User: The target is an anti-sigma factor antagonist from Streptomyces, possibly just one domain of it: MSGALRVHIVEERGRLAVVAAAGDLDMSTAGDFHNAATGLIAEHPDLVVDLAGVEFCDSSGFNALLRVQRRVHEAGGRFALAAAPEPVARLLTLAGGGDDLFALYRGWEQGAEALSR

The starting binder is this nanobody: QVQLVETGGGLVQAGGSLRLSCAASGSISGRFVFGWFRQAPGKEREFVATIFVEVDFTYYADSVKGRFTISRDNGKNMVYLQMHSLKPEDTAIYYCAALVWSGRRRPSQEEYWGQGTQVTVSS

Structure prediction before any mutation:
């Protein structure tokens, strides 16, 4: 099974959802990721994406993160990434100067606390 | 193997305009992202702007938003930085950088930098 991505809900409470992604975040999986993440926004406009399990991310995968953030912000929510692995971290450096493009946390728990108050 | 060459730097009065070009030579077939960075004397290199080639995405540092525009020429491997309303604080060496993914399965991520072009804004 090539390019597989697994997405599952880690936490749901009030406005908040936390989803975890594992595997390859690339052209073949970006659409499934986008649909899974944005499907939560109606009930949970605040979203944390836990990236600890992401093994590969290219420009298509990174763009899916940007598109989800845009949808979250358009819905009046807050968006954060957690546990960004090296492939994503390097893209953040080149694409957005590091920490300006996304709110970044070491783990999903810190991100969930930040978005929950 | 990709080489990046910046051109278009020079001396300009404050309030003026300048257009930088970044030519990417070599075989670029795949997904890639271009960025502009700058480094003023005695300061750390800082992000200026980025453009994704495959998708419609650009992003700017707050210090240049509204004054600078990044763009690309789809027919050529050229990336541009159009600079307007230049300030003395914009004086720096401007670098073009790229991340490139080539290959079919789990492509390698390769990073390239140009040698830079000097922009000097006089008051």
């Amino acid at each position: 099974m090539s390019g597989a991505l697994r997405v599952h809900i880690v936490e749901e409470r009030g406005r908040l959802a936390v989803v975890a992604a594992a595997g390859d975040l690339d052209m073949s999986t970006a659409g499934d990721f986008h649909n899974a993440a944005t499907g939560l926004i109606a009930e949970h406009p605040d979203l944390v994406v836990d990236l600890a399990g992401v093994e590969f991310c290219d420009s298509s995968g990174f763009n899916a993160l940007l598109r989800v953030q845009r949808r979250v912000h358009e819905a009046g929510g807050r968006f954060a990434l957690a546990a960004a692995p090296e492939p994503v971290a390097r893209l953040l450096t080149l694409a957005g100067g590091g920490d300006d493009l996304f709110a970044l946390y070491r783990g999903w728990e810190q991100g969930a606390e930040a978005l929950s108050r | 193997q990709v080489q990046l060459v910046e051109t278009g730097g020079g001396l300009v009065q404050a309030g003026g305009s300048l257009r930088l070009s970044c030519a990417a030579s070599g075989s670029i077939s795949g997904r890639f992202v271009f960025g502009w960075f700058r480094q003023a004397p005695g300061k750390e290199r800082e992000f200026v702007a980025t453009i994704f080639v495959e998708v419609d995405f650009t992003y700017y540092a707050d210090s240049v938003k509204g004054r600078f525009t990044i763009s690309r020429d789809n027919g050529k491997n050229m990336v541009y930085l159009q600079m307007h309303s230049l300030k003395p604080e914009d004086t720096a060496i401007y670098y073009c950088a790229a991340l490139v993914w080539s290959g079919r399965r789990r492509p390698s991520q390769e990073e390239y930098w140009g040698q830079g072009t000097q922009v000097t804004v006089s008051s």

How does it sit on the target?

Expert: All structures and binding effects here are computed predictions, not laboratory measurements. Numbering runs sequentially along each chain, without an antibody scheme.

The binder's framework residues Phe37 and Phe47 cover the target's stretch from Leu94 to Gly97. In CDR2, Phe52 rests on target Ser59, Phe62 and Ala95. In CDR3, Leu99 and Trp101 meet target Leu91, with Trp101 also reaching Phe56, Asp58 and Ser59. Salt bridges join binder Arg31 to target Asp58, binder Arg106 to target Asp24 and Glu55, and binder Glu111 to target Arg90.

Each variant is compared with the parent, meaning the best design so far.

User: What does Leu99→Asp do in the binder's CDR3?

Expert: Leu99 lies against target Leu91 and Leu94. The modelled interface deteriorates sharply, and the variant has no reliable placement. Burying a carboxylate against two leucines probably costs hydration with nothing in return.

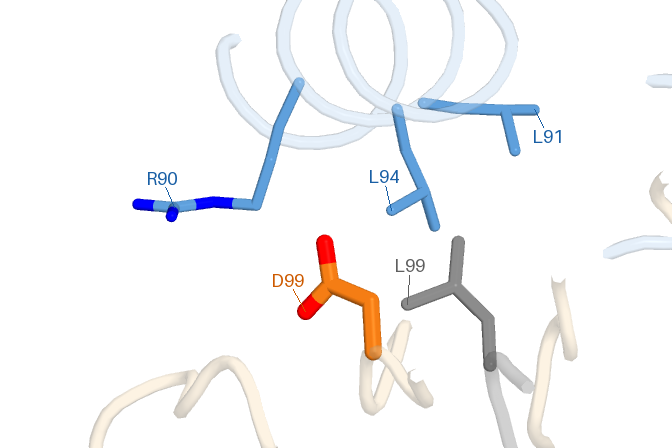
Leu99→Asp near target Arg90, Leu91 and Leu94, with the old side chain gray, the new one orange and target residues blue. Throughout, dashed lines are the polar contacts of just the one model drawn; only those that persist from model to model count as bonds in the text.

User: And Arg105→Pro, in the same loop?

Expert: Arg105 has no lasting contact with the target. This variant is superior by the score and becomes the parent. Pro105 makes no steady contact either, so contacts don't explain the gain; proline may stiffen the loop beside binder Arg106.

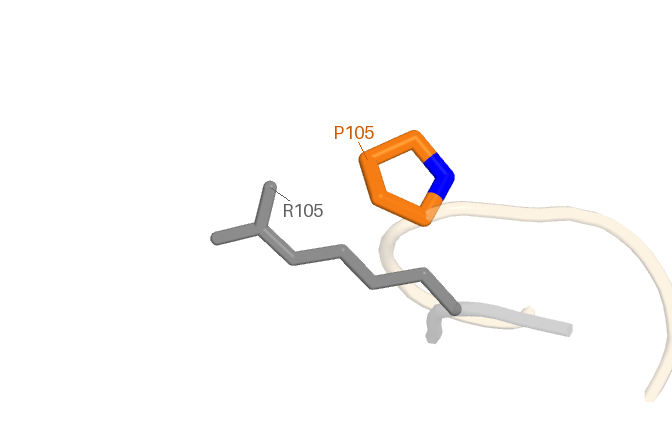
Arg105→Pro, with no target residue close enough to draw.

User: What about Arg31→Phe/Ala97→Ile/Ala98→Ser?

Expert: Arg31, in CDR1, leans on target Met27 and Asp58, while both CDR3 alanines graze target Leu94. The modelled interface deteriorates. Ile97 settles against Leu94, but Phe31 and Ser98 find no steady partner, and binder Trp101 loses target Leu91 and a hydrogen bond to the Cys57 backbone. The three mutations' effects can't be separated.

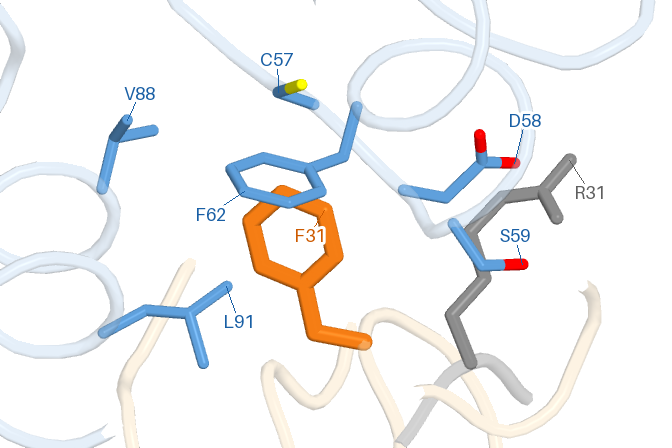
Arg31→Phe near target Cys57, Asp58 and Ser59, with the old binder laid onto the new pose.

User: How does Thr50→Ala/Phe52→His/Leu99→Gly fare?

Expert: In CDR2, Thr50 hydrogen-bonds to the target's Leu94 backbone and touches Ala95, and Phe52 covers Ser59, Phe62 and Ala95. Leu99 meets target Arg90, Leu91 and Leu94. By the score the variant is far inferior, with no dependable binding position. Removing a hydrogen bond and much nonpolar surface together likely undermines the centre of the interface.

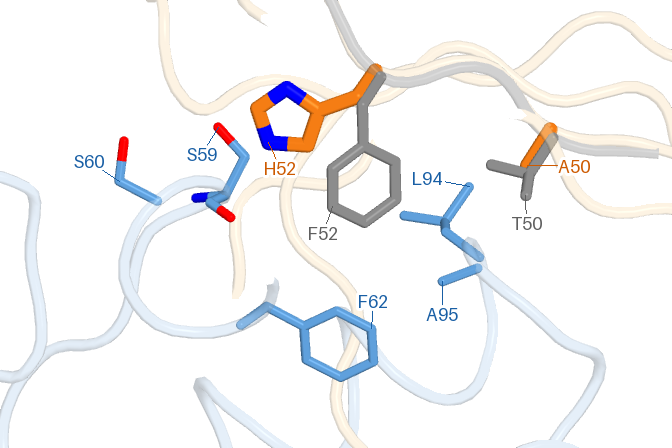
Phe52→His and Thr50→Ala near target Phe62, Leu94 and Ala95, with the variant laid onto the earlier design's pose.

User: Does Phe32→His in CDR1 matter?

Expert: Phe32 doesn't consistently reach the target. The modelled interface is essentially unchanged, so the parent stays. His32 is equally detached, which probably explains the indifference.

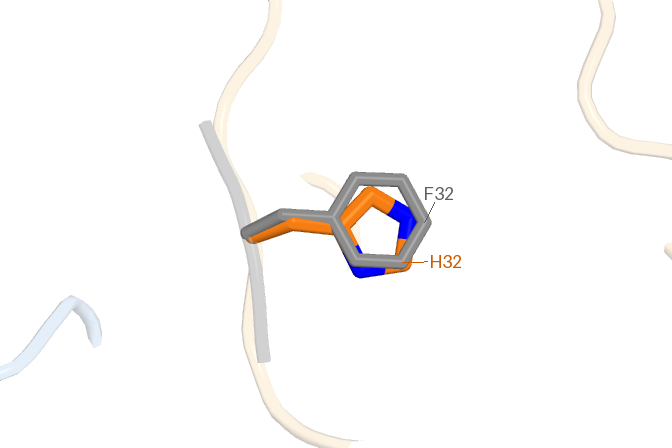
Phe32→His, with no target residue within drawing range.

User: What happens with Gln109→Glu/Glu111→Trp in CDR3?

Expert: Gln109 rests on target Pro87 and hydrogen-bonds to its backbone, and Glu111 pairs with target Arg90. The modelled interface deteriorates greatly. The binder shifts: Glu109 forms a backbone hydrogen bond with Arg90, and Trp111 lands on target Leu94. Binder Tyr59 gains target Asp99, but framework Phe37 and Phe47 lose target Leu94 and Ala95, respectively. The original polar pair may help hold the binder in register.

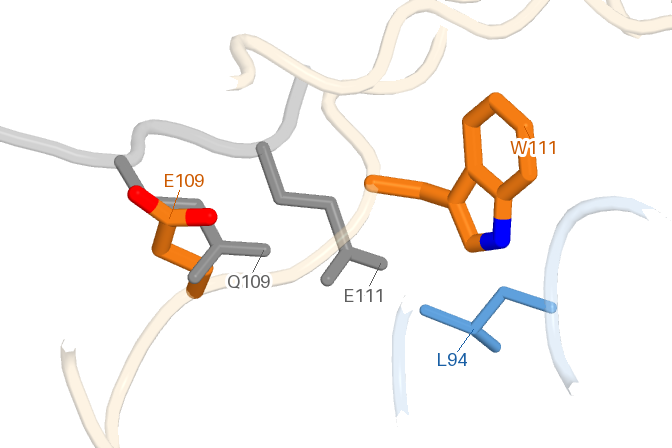
Gln109→Glu/Glu111→Trp and target Leu94, with the old binder laid onto the new pose.

User: And Phe52→Trp/Tyr59→Glu in CDR2?

Expert: Phe52 sits on target Ser59, Phe62 and Ala95, and Tyr59 on target Gly96 and Leu101. The result is inferior by the score. Trp52 keeps the same partners, while Glu59 retains only Leu101. Either the bulkier ring or a negative charge near the target's Asp99 and Asp100 could be responsible.

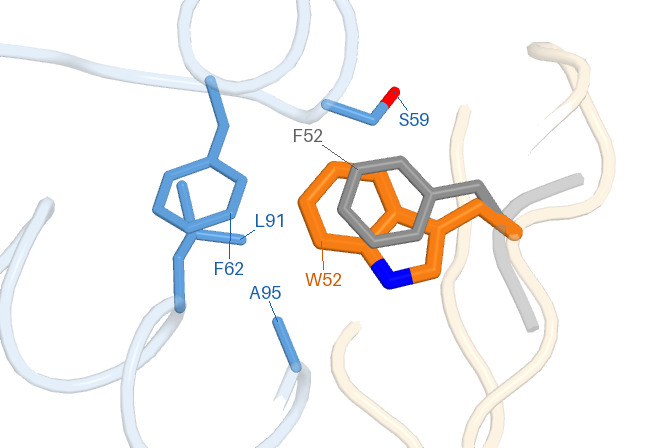
Phe52→Trp among target Ser59, Phe62, Leu91 and Ala95.

User: What if Phe52→Tyr is made alone?

Expert: That adds just a hydroxyl to the ring lying on target Ser59, Phe62 and Ala95. The modelled interface deteriorates. Tyr52 hydrogen-bonds to the Ser59 backbone and reaches Asn63, but leaves Ala95, and binder Phe47 loses target Ala95 and Gly96. The new bond apparently doesn't repay the disturbed packing.

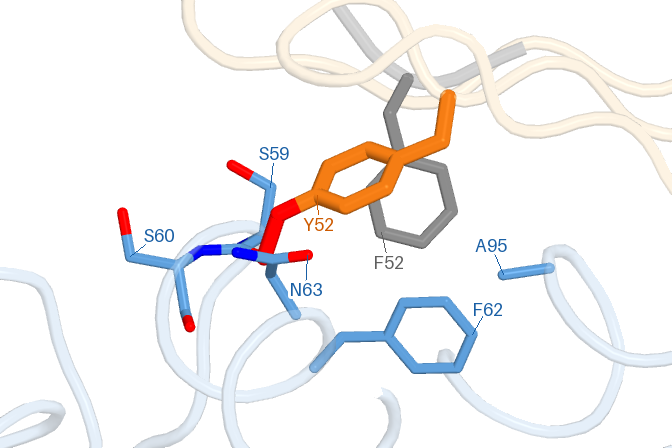
Phe52→Tyr beside target Ser59, Phe62, Asn63 and Ala95.

User: How about Arg31→Gly?

Expert: Arg31 lies along target Met27 and Asp58. With glycine there, the design is inferior by the score. Gly31 holds neither contact, suggesting that arginine's reach, and perhaps its charge near Asp58, is useful. Added loop flexibility could also contribute.

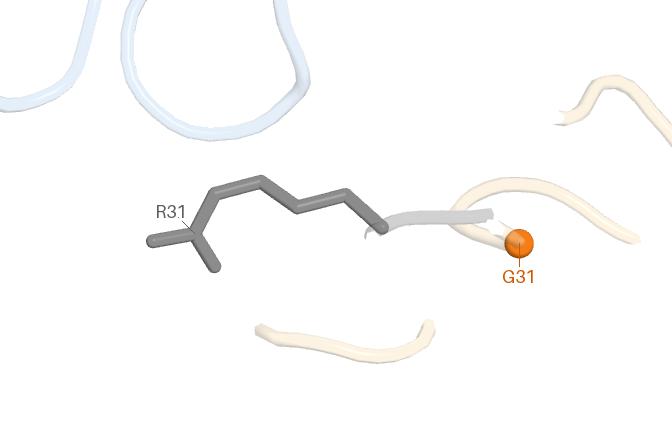
Arg31→Gly, with the old binder laid onto the new pose and no target residue near enough to draw.

User: What comes of Thr50→Ile/Tyr59→Met/Pro107→His?

Expert: Thr50 bonds to the target's Leu94 backbone and touches Ala95, Tyr59 covers target Gly96 and Leu101, and CDR3's Pro107 rests on target Phe56. The modelled interface deteriorates. Ile50 loses the hydrogen bond and only brushes Ala95. Met59 meets Ala95 and Leu101, and His107 keeps Phe56 while bonding to target Asp24. The missing threonine hydroxyl is a plausible cause, though it isn't isolated.

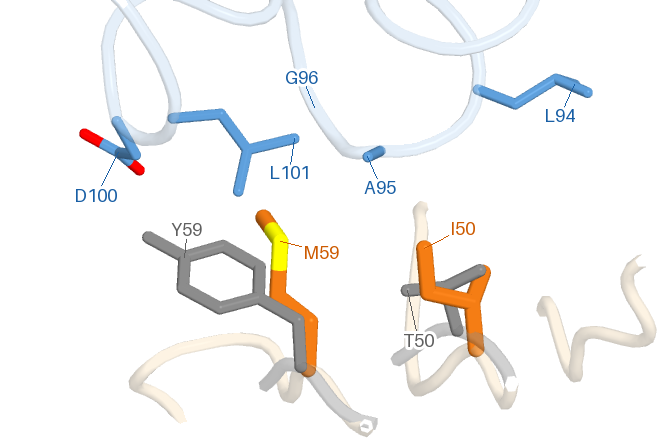
Tyr59→Met and Thr50→Ile near target Leu94, Ala95, Gly96 and Leu101.

User: And Glu54→Gln, in CDR2?

Expert: Glu54 only skims target Ser59. The variant is about level with the parent by the score and isn't kept. Gln54 skims the same serine, so this charge seems to matter little.

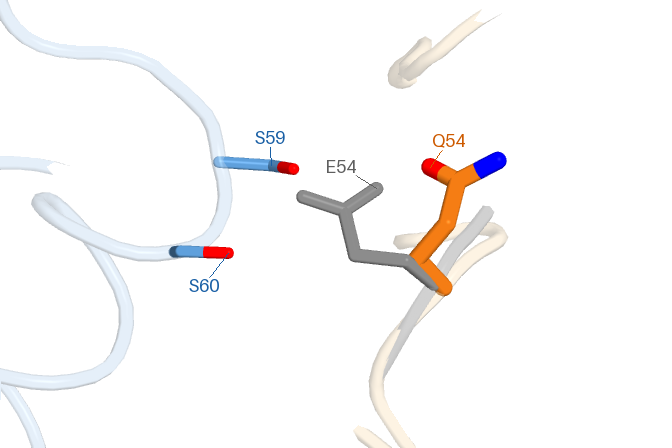
Glu54→Gln beside target Ser59 and Ser60.

User: What does Phe52→Gln/Val55→Asn/Gln109→Met do?

Expert: Phe52 covers target Ser59, Phe62 and Ala95, Val55 touches target Asn63, and Gln109 contacts target Pro87 and its backbone. The modelled interface deteriorates severely, leaving no trustworthy pose. Two nonpolar CDR2 side chains turn polar while position 109 loses its amide, and any of these could contribute.

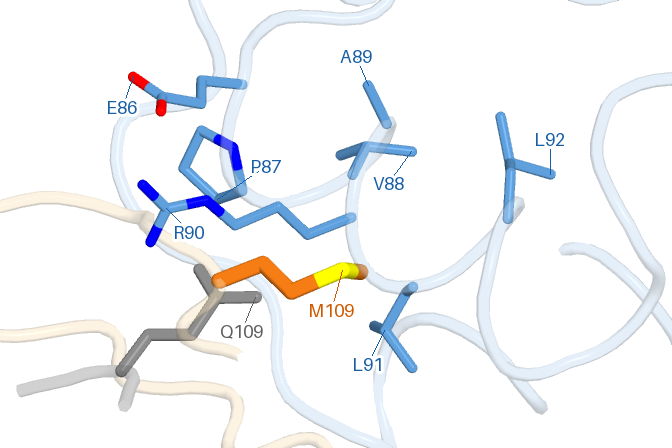
Gln109→Met near target Pro87, Arg90 and Leu91, with the variant laid onto the earlier design's pose.

User: How does Leu99→Tyr compare?

Expert: Leu99 fits against target Arg90, Leu91 and Leu94. Tyrosine is inferior by the score. It keeps those partners, but binder Phe47 loses target Gly97. Taken with the aspartate result, this suggests a site suited to a medium-sized nonpolar side chain.

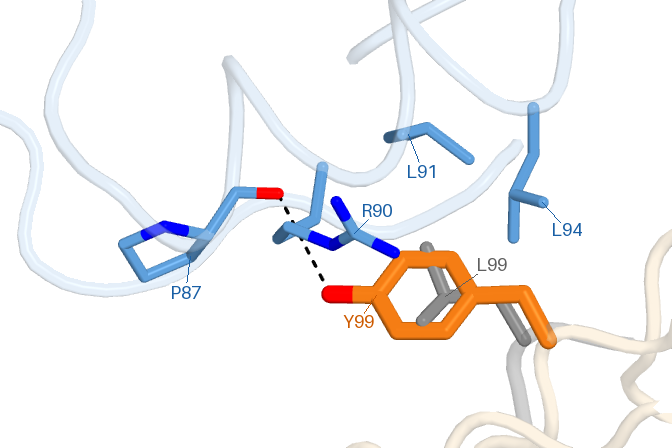
Leu99→Tyr among target Pro87, Arg90, Leu91 and Leu94.

User: And Gly35→Asn/Phe52→Tyr?

Expert: Gly35, in CDR1, has no steady target partner; Phe52 has Ser59, Phe62 and Ala95. The modelled interface deteriorates drastically, and the binder's position becomes uncertain. Tyr52 alone costs less, so Asn35 seems to add harm, perhaps by crowding neighbouring binder side chains.

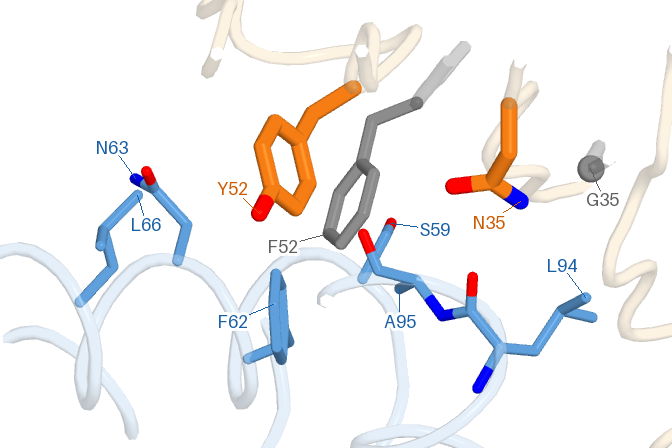
Phe52→Tyr and Gly35→Asn near target Ser59, Phe62, Leu94 and Ala95.

User: What about Val55→Ile/Ser108→Thr?

Expert: Val55 touches target Asn63, while Ser108 in CDR3 makes no regular contact. The modelled interface improves, and both mutations pass into the parent. Ile55 stays on Asn63, Thr108 remains unengaged, and binder Phe57 gains target Phe62. Slightly more bulk may tighten CDR2 against this helix, though neither mutation is tested alone.

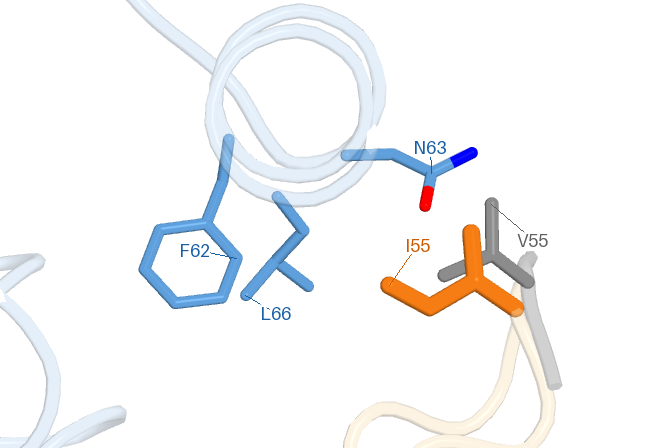
Val55→Ile beside target Phe62, Asn63 and Leu66.

User: What is the effect of Trp101→Ile?

Expert: Trp101 spans target Phe56, Asp58, Ser59 and Leu91 and hydrogen-bonds to the Cys57 backbone. By the score, the variant is inferior. Ile101 gives up Ser59 and the hydrogen bond, and binder Arg106 loses its salt bridge to target Asp24. Binder Val33 picks up target Leu94 and Ala95, but that apparently can't replace the indole's breadth and NH donor.

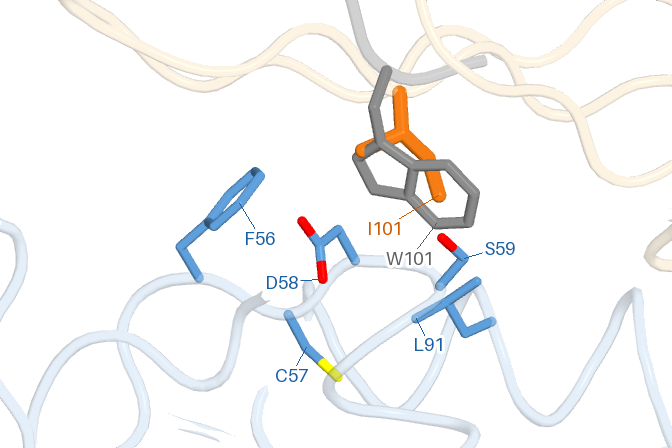
Trp101→Ile among target Phe56, Cys57, Asp58, Ser59 and Leu91.

User: And Thr50→Asn/Phe52→Trp/Arg106→Tyr?

Expert: Thr50 bonds to the target's Leu94 backbone, and Phe52 contacts target Ser59, Phe62, Leu91 and Ala95. Arg106 hydrogen-bonds to target Ser2 and pairs with Asp24. The modelled interface deteriorates steeply. Asn50 bonds to the Ala95 backbone instead, Trp52 keeps the same neighbours, and Tyr106 has no stable partner. The lost salt bridge may compound a poorer fit in CDR2.

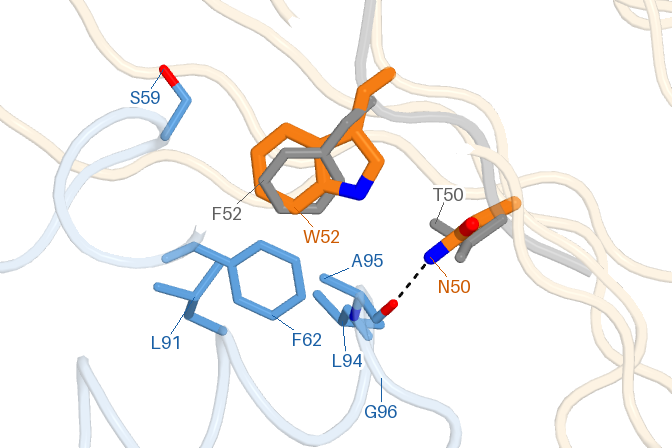
Phe52→Trp and Thr50→Asn near target Phe62, Leu91, Leu94 and Ala95.

User: How does Phe32→His/Glu54→Tyr/Tyr59→Asn turn out?

Expert: Phe32 has no steady contact, Glu54 grazes target Ser59, and Tyr59 lies over target Gly96, Asp100 and Leu101. This combination is superior by the score, and all three mutations carry forward. His32 and Tyr54 make no lasting contact, while Asn59 hydrogen-bonds to the target's Ala95 backbone. Binder Phe37 gains target Thr93, although binder Leu99 loses Leu94. The new hydrogen bond is a likely contributor, but no variant isolates it.

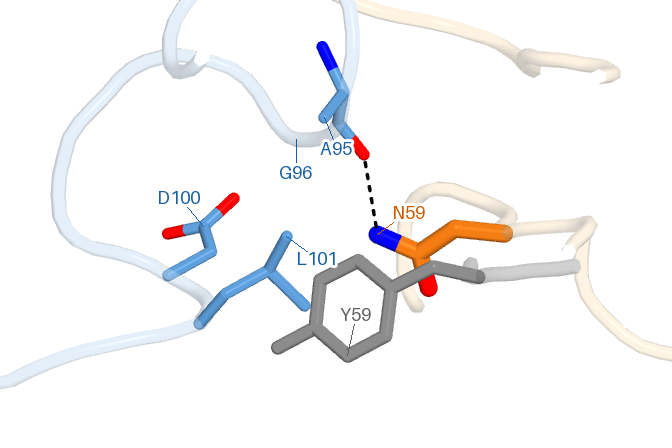
Tyr59→Asn near target Ala95, Gly96, Asp100 and Leu101.

User: What about Trp101→Ile/Glu111→Leu?

Expert: Trp101 covers target Phe56, Asp58, Ser59 and Leu91 and bonds to the Cys57 backbone; Glu111 pairs with target Arg90. The modelled interface deteriorates. Ile101 again loses Ser59 and the hydrogen bond, and Leu111 trades the salt bridge for contact with target Leu94. Since Ile101 is already unfavorable alone, Leu111's share is unclear.

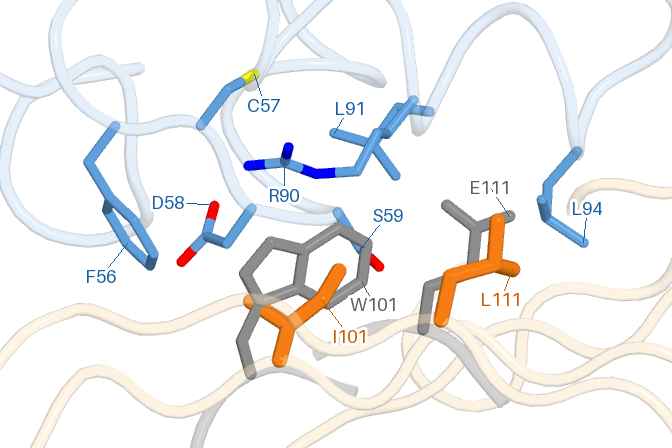
Trp101→Ile/Glu111→Leu near target Phe56, Cys57, Arg90 and Leu94.

User: Which design is best overall?

Expert: The one carrying Phe32→His/Glu54→Tyr/Val55→Ile/Tyr59→Asn/Arg105→Pro/Ser108→Thr. It is far superior to the start by the score, and its interface is predicted with confidence.

Its sequence is: QVQLVETGGGLVQAGGSLRLSCAASGSISGRHVFGWFRQAPGKEREFVATIFVYIDFTNYADSVKGRFTISRDNGKNMVYLQMHSLKPEDTAIYYCAALVWSGRPRPTQEEYWGQGTQVTVSS

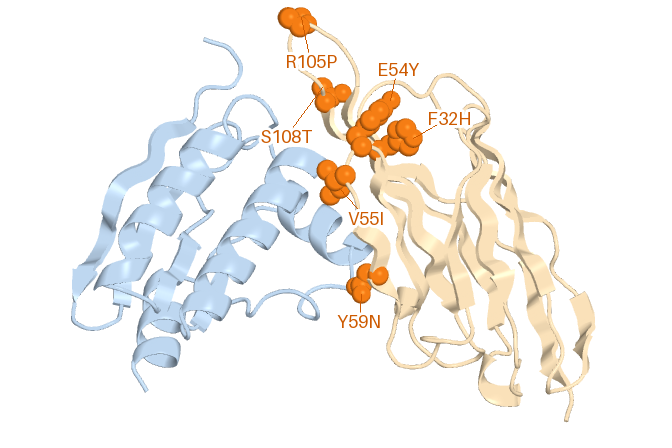
The whole final complex, with the target pale blue, the binder pale orange and side chains that differ from the start as orange spheres.

User: So what does this target want from a binder?

Expert: The predictions favor a closely fitted nonpolar centre over the target's Phe62, Leu91, Leu94 and Ala95. Single mutations support three binder residues there: Phe52 as a plain aromatic ring, Leu99 as a medium-sized aliphatic side chain, and Trp101 as a broad ring that also bonds to the target's Cys57 backbone. Framework Phe37 and Phe47, which are never varied, and CDR2's Ile55 and Phe57 extend this surface.

Around it, the predictions favor specific polar partners. Binder Arg31, also supported by a single mutation, ends up against target Met27 and hydrogen-bonded to Ser60. Short polar side chains, binder Thr50 and Asn59, bond to the target's backbone at Leu94 and Ala95, and binder Gln109 does so at Pro87. Binder Arg106 meets target Asp24 and Glu55, and binder Glu111 meets target Arg90. Evidence for these five comes only from combined mutations. Proline at binder position 105 is favored despite making no steady contact.

The predictions argue against a negative charge or a bulky ring at 99, a hydroxyl on the ring at 52, shrinking 31 or 101, and, less certainly, adding a side chain at 35 or trading the salt bridges for nonpolar bulk.